The target was an SCP2 domain-containing protein from Alphaproteobacteria, and the binder was a nanobody.

Target sequence: MTVDQIEAQMKANVLNFVGLGALVKFELGGGSTLFIDGRTTPPTISREGGTPDTTLTISPENLAKLADGKLAPTLAFMTGKLKVSGSMGIALKLANMLED

Starting nanobody: EVQLVESGGGVVQPGGSLRLSCAASGFTDKIVLESWVRQAPGKGPEWVSSILIEEDKILYADSVKGRFTISRDNSKNTLYLQMNSLRPEDTALYYCARDVKDENSGYRTYSSQGTLVTVSS

This is the structural model for those sequences.
Amino acid sequence: MTVDQIEAQMKANVLNFVGLGALVKFELGGGSTLFIDGRTTPPTISREGGTPDTTLTISPENLAKLADGKLAPTLAFMTGKLKVSGSMGIALKLANMLED
Amino acid sequence: EVQLVESGGGVVQPGGSLRLSCAASGFTDKIVLESWVRQAPGKGPEWVSSILIEEDKILYADSVKGRFTISRDNSKNTLYLQMNSLRPEDTALYYCARDVKDENSGYRTYSSQGTLVTVSS
């Protein structure tokens, strides 16, 4: 999946992020980023944002696998496929929200 | 309701031991992975240890090998972390996590709120 396709899918499912309560940045490699702002209702998805509460570093391929329920979030973290800067609690909460 | 409840944290001197417990309740889905993760103040989270349930395999981070032992008691639905030879750098908030698989929805991760372990002289 491309970053554009991931962004489109997140926007199509934006209501899944109600209750996140945080600004999360995805660093997707090659300078590509996405932000989920769960501090608002409805949440927003954008390519730009402020200082995030939590940053998730993950490839577009692995993010797609998380969203499809094909990669366990803790296994991704254990193997280095997912890196977390900030709150692990927010990261796990978001990983569950993505899988819908 | 699904819950993971941690206990066993506290203050201990270097070289000491603690045993963390993580009691699970309300789970109906297949367990895939049980893990301990820690986060030291001002640092990013660090994976500590996991049990891969179907593979019957236990893994440790290099920083804790030989000092920490992960185990579980199926009759009590409880995950444990025995921590021996504790060092000041082991000071952190410790979380347990359980990854489960629903046949229709895929993987889900549940985590505890964390318990503080402080190692200081």
């Amino acid at each position: 999946m491309t970053v554009d396709q991931i962004e489109a899918q997140m926007k199509a499912n934006v209501l899944n992020f109600v209750g996140l309560g945080a600004l999360v940045k995805f660093e997707l490699g090659g300078g590509s980023t996405l932000f989920i702002d769960g501090r608002t209702t409805p949440p927003t998805i954008s390519r730009e944002g402020g200082t995030p509460d939590t940053t998730l570093t993950i490839s577009p391929e692995n993010l797609a696998k998380l969203a499809d329920g094909k990669l366990a979030p803790t296994l991704a973290f254990m193997t280095g496929k997912l890196k977390v800067s900030g709150s692990m609690g927010i990261a796990l909460k978001l990983a569950n929200m993505l899988e819908d | 309701e699904v819950q993971l409840v941690e206990s066993g944290g506290g203050v201990v001197q270097p070289g000491g031991s603690l045993r963390l417990s993580c009691a699970a309740s309300g789970f109906t889905d297949k367990i895939v992975l049980e893990s301990w993760v820690r986060q030291a103040p001002g640092k990013g989270p660090e994976w500590v240890s996991s049990i891969l349930i179907e593979e019957d395999k236990i893994l440790y981070a290099d920083s804790v090998k030989g000092r920490f032992t992960i185990s579980r008691d199926n009759s009590k639905n409880t995950l444990y972390l025995q921590m021996n030879s504790l060092r000041p750098e082991d000071t952190a908030l410790y979380y347990c996590a359980r990854d489960v698989k629903d046949e229709n929805s895929g993987y889900r991760t549940y985590s505890s709120q964390g318990t503080l372990v402080t190692v200081s002289s």

The site was largely helical. It included a nonpolar surface formed by the target's P73, L75, F77, M78, V84, M88 and L92, a loop running from G69 to A72, and the acidic residues D68, E99 and D100. Numbering is sequential along each chain and follows no antibody scheme.

All structures and outcomes here came from computation, and none from an assay. Each variant carried one swap in the nanobody and was compared with the parent, the best design up to that point.

The D99→N variant was predicted to bind the target less tightly than the parent. The swap replaced a charged carboxylate with a neutral amide of similar shape. Neither nanobody could be placed reliably on the target, so no particular contact explained the loss.

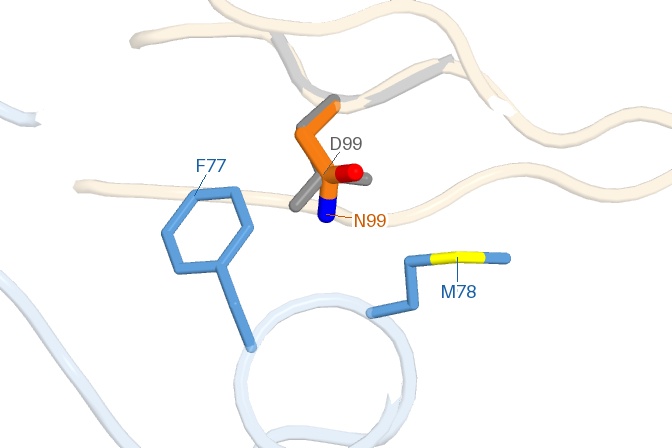
D99→N near target F77 and M78, with the old binder laid onto the new pose, the old side chain gray, the new one orange and target residues blue. Each close-up shows one of several predicted models, with close polar atoms joined by dashes; the text goes by what most predictions agree on, which may be fewer bonds.

The Y107→H variant was expected to bind about as well as the parent. The smaller, more polar ring left the binding geometry uncertain, and the starting design remained the parent.

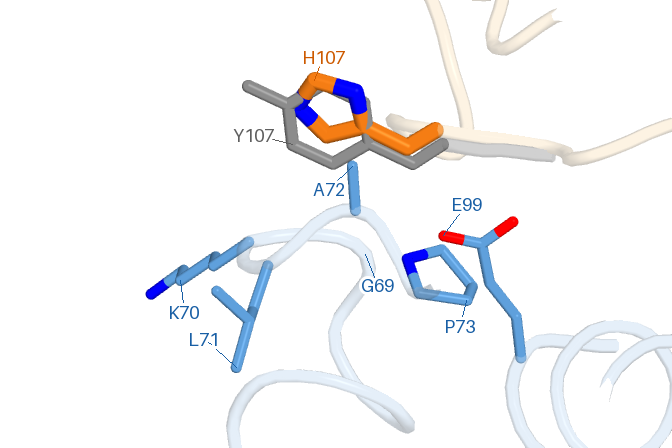
Y107→H beside target G69 through P73 and E99.

The computed affinity of the L33→D variant came out ahead of the parent's. The nanobody now took up a well-defined position, with its D33 resting against target L75. A carboxylate is an unusual partner for leucine, so that contact alone hardly accounted for the gain. The swap was carried forward.

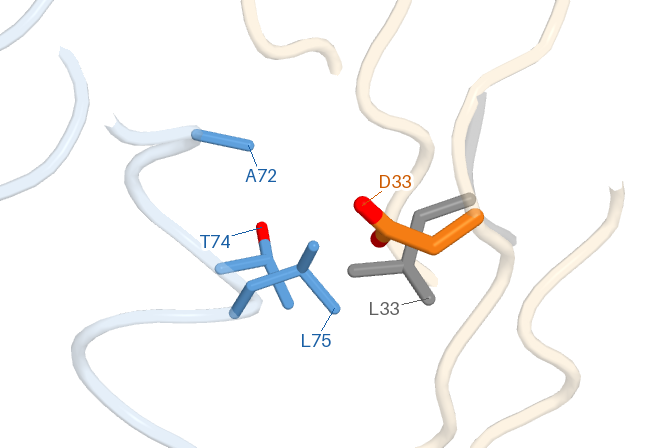
L33→D with target A72, T74 and L75.

The D33→S variant was predicted to bind far less tightly than the parent. Aspartate had lain against target L75, whereas with serine the complex no longer had a dependable arrangement. Being small and polar was apparently not enough at this position.

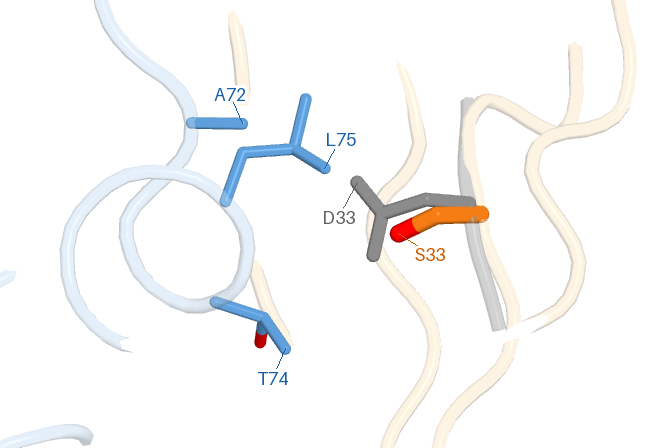
D33→S with target A72, T74 and L75.

The S35→R variant was expected to bind far less avidly than the parent. Serine had only grazed target T74, and with arginine the nanobody's placement became uncertain. A long, charged side chain may have found no room where the two surfaces approached each other.

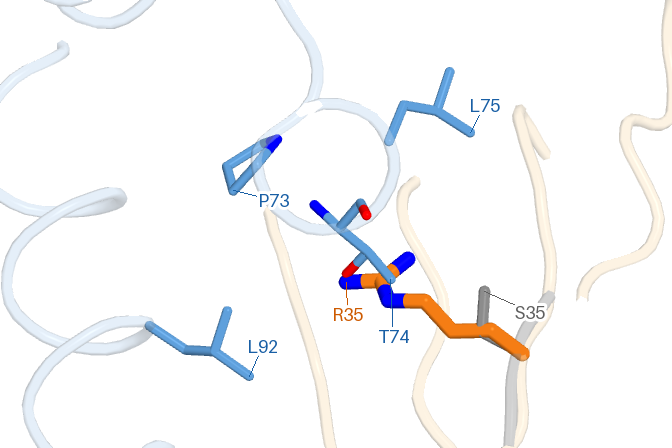
S35→R, with the variant laid onto the earlier design's pose, near target P73, T74, L75 and L92.

The modelled affinity of the G106→R variant came out far ahead, and it became the parent. Glycine, in the nanobody's third binding loop, had merely brushed target G69 and E99. Arginine formed salt bridges with target E99 and D100 and a hydrogen bond to the backbone of D68, a natural match for this acidic patch.

Neighbouring contacts changed too. Binder Y107 gave up its packing on target G69 and a backbone hydrogen bond to E99, but gained a bond between its own backbone and that of G69. Binder T109 gained a hydrogen bond to target T74. The benefit could therefore have come from the seating of the loop as well as from charge.

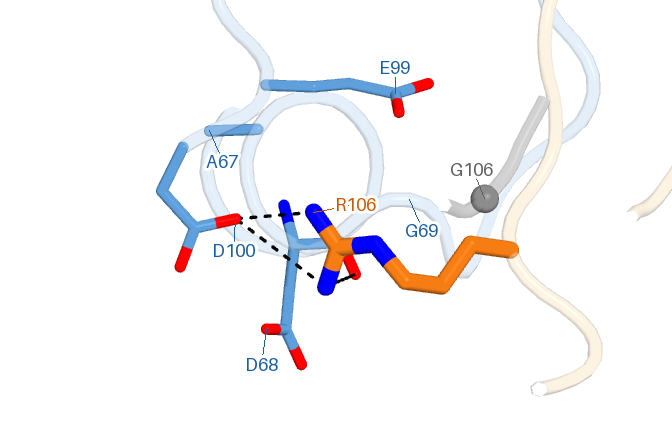
G106→R among target A67, D68, G69, E99 and D100.

The R108→K variant was predicted to bind more tightly than the parent. Arginine had made only glancing contact with target N96 and E99, while lysine lay against E99 and formed a salt bridge with it. Since both are positive, the gain probably reflected how well the slimmer lysine positioned its charge. This swap was kept.

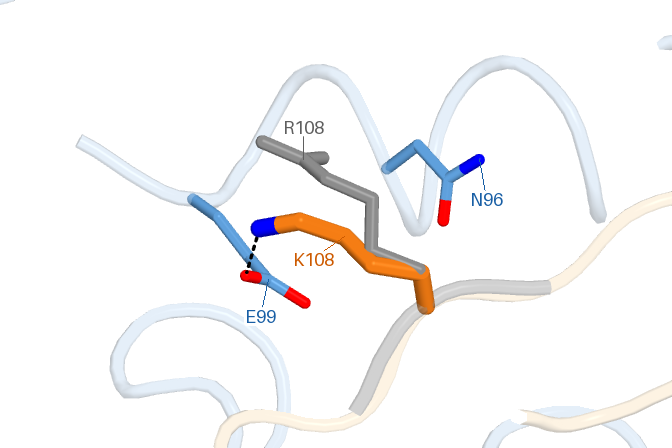
R108→K beside target N96 and E99.

The D33→G variant was expected to bind far less avidly than the parent. Glycine lost the contact with target L75, and the effects spread: binder D99 lost its hydrogen bonds to the backbone of target T74 and L75, and binder R106 its salt bridge with E99. New packing of binder L52 on target M78 did not compensate. The aspartate seemed to support contacts beyond its own.

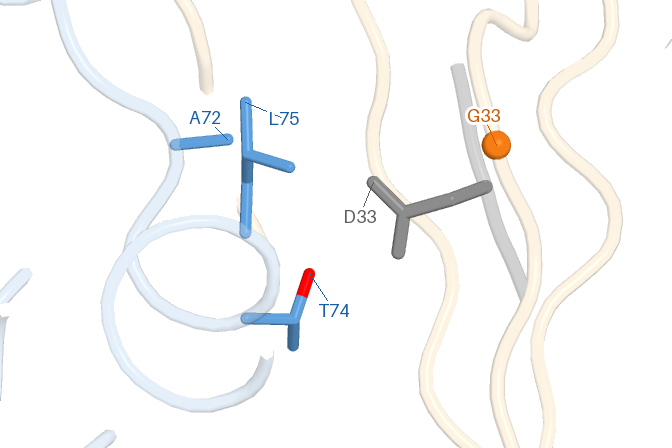
D33→G with target A72, T74 and L75.

Set against the parent, the T109→V variant came out ahead in computed affinity. Valine kept threonine's packing against target P73 and L92 and the backbone hydrogen bond to N96, but gave up the hydrogen bond to T74. A methyl group in place of a hydroxyl plausibly suited those nonpolar neighbours well enough to outweigh the lost bond. This variant became the parent.

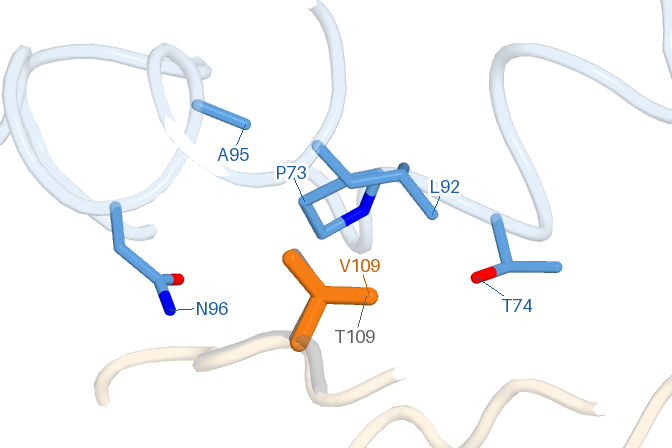
T109→V among target P73, T74, L92, A95 and N96.

The Y107→Q variant was predicted to bind less tightly than the parent. The backbone bond to target G69 survived, but where tyrosine had covered K70, L71 and A72, glutamine reached only A72. Binder K108 also lost its packing against target E99. The broad ring appeared to fit this target loop better than a flexible amide did.

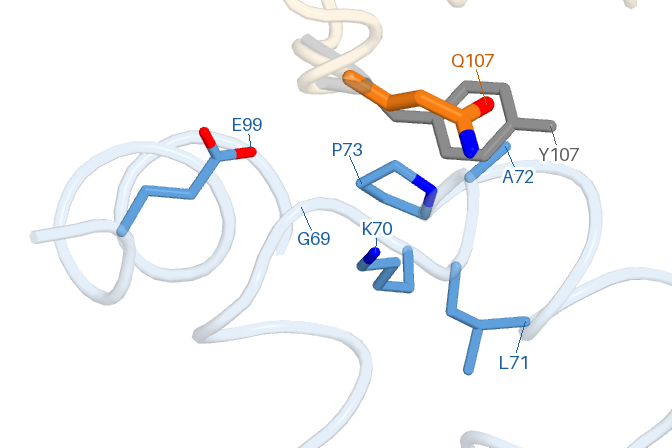
Y107→Q beside target G69 through P73 and E99.

The R106→P variant was expected to bind less avidly than the parent. Proline rested against target G69 and E99 but lost the hydrogen bond to the D68 backbone and the salt bridges, which in this parent reached D68, E99 and D100. Binder K108 again stopped packing against E99. Either the missing charge or proline's constrained backbone could have been responsible.

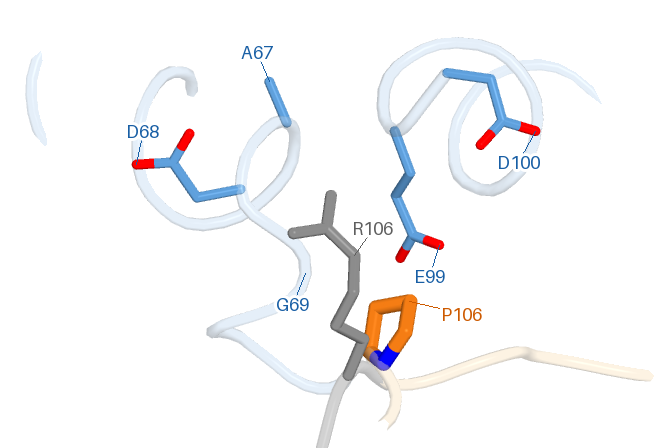
R106→P among target A67, D68, G69, E99 and D100.

The modelled affinity of the R106→T variant came out about even with the parent's. Threonine gave up the same hydrogen bond and salt bridges and simply leaned on target G69, so those bonds were apparently dispensable. Glycine and proline may instead have fared poorly because one made the loop too flexible and the other too restricted. Arginine was retained.

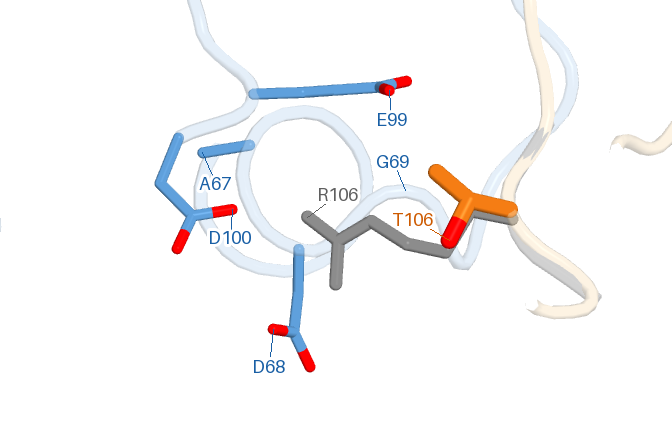
R106→T among target A67, D68, G69, E99 and D100.

The L59→F variant was predicted to bind about as tightly as the parent. Leucine had sat against target M78, whereas phenylalanine found no lasting partner. Binder L52 gained contact with target L75, which may have offset the loss, and the parent was unchanged.

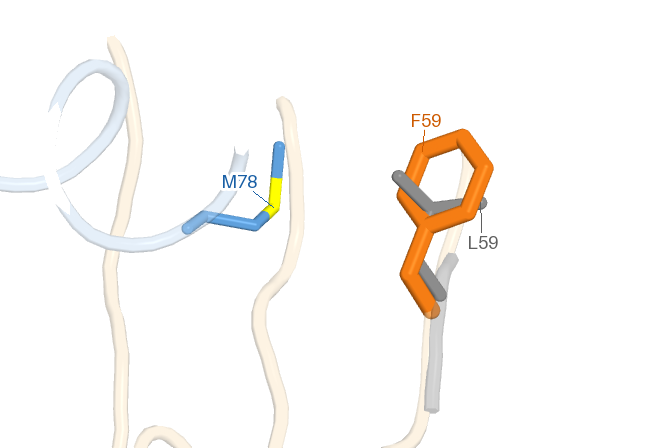
L59→F near target M78.

The S105→D variant was expected to bind about as well as the parent and was not adopted. Serine had skimmed target G69, and aspartate only skimmed G69 and K70. At this fringe of the interface, the added charge formed no salt bridge with the lysine. New packing of binder Y107 against G69 brought no evident benefit.

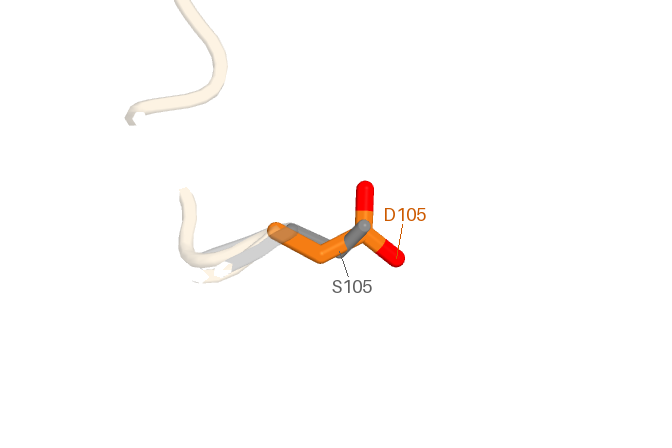
S105→D, with no target residue close enough to be drawn.

In computed affinity, the L59→W variant came out roughly level with the parent. Like phenylalanine, tryptophan lost the contact with target M78 while binder L52 met target L75. The position seemed to tolerate larger nonpolar groups without making use of them, and leucine stayed.

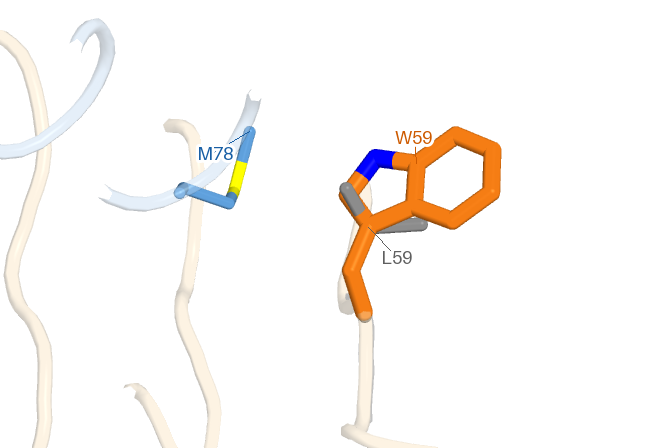
L59→W near target M78.

The Y107→F variant was predicted to bind about as tightly as the parent. Phenylalanine preserved both the backbone bond to target G69 and the packing across K70, L71 and A72. This suggested that the ring did the work and the hydroxyl added little. The parent kept its tyrosine.

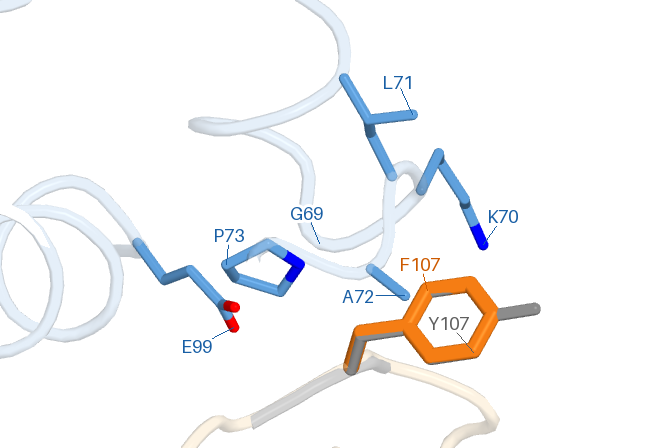
Y107→F beside target G69 through P73 and E99.

The D33→R variant was expected to bind far less avidly than the parent. Arginine still lay against target L75, but binder D99 lost its packing on target A72 and its hydrogen bonds to the T74 and L75 backbone. Touching L75 was thus insufficient. As leucine, serine, glycine and arginine all trailed aspartate, a short acidic side chain may have been needed to keep this part of the interface aligned.

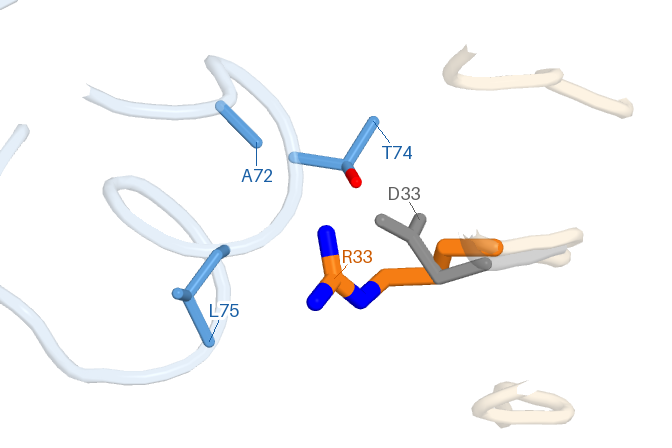
D33→R with target A72, T74 and L75.

The best design overall combined L33→D, G106→R, R108→K and T109→V. It was predicted to bind far better than the starting nanobody, and its interface was modelled with confidence.

Final nanobody: EVQLVESGGGVVQPGGSLRLSCAASGFTDKIVDESWVRQAPGKGPEWVSSILIEEDKILYADSVKGRFTISRDNSKNTLYLQMNSLRPEDTALYYCARDVKDENSRYKVYSSQGTLVTVSS

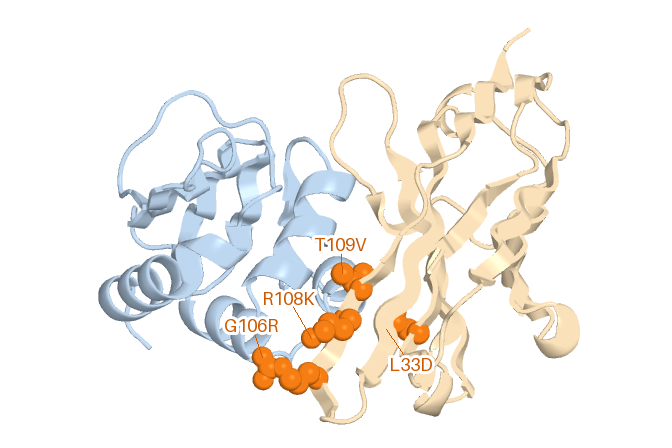
The whole final complex, with the target pale blue, the binder pale orange and side chains that differ from the start as orange spheres.

Taken together, the predictions favored aspartate at binder positions 33 and 99, the first against target L75 and the second hydrogen-bonded to T74 and to the backbone of T74 and L75. Along the third binding loop they favored arginine or threonine at 106, tyrosine or phenylalanine at 107 over target K70 to A72, lysine at 108 against target E99, and valine at 109 against target P73 and L92.

The nanobody's framework supplied further contacts. Its V37, P45 and W47 gathered around target F77, with P45 also reaching V84 and M88 and W47 reaching M78, while its Q39 bonded to the backbone of target G86. No swap tested those residues. Binder positions 59 and 105 tolerated the swaps tried without gaining from them. The predictions argued against replacing D33, neutralizing D99, putting bulky arginine at 35, using glycine or proline at 106, and trading the ring at 107 for glutamine.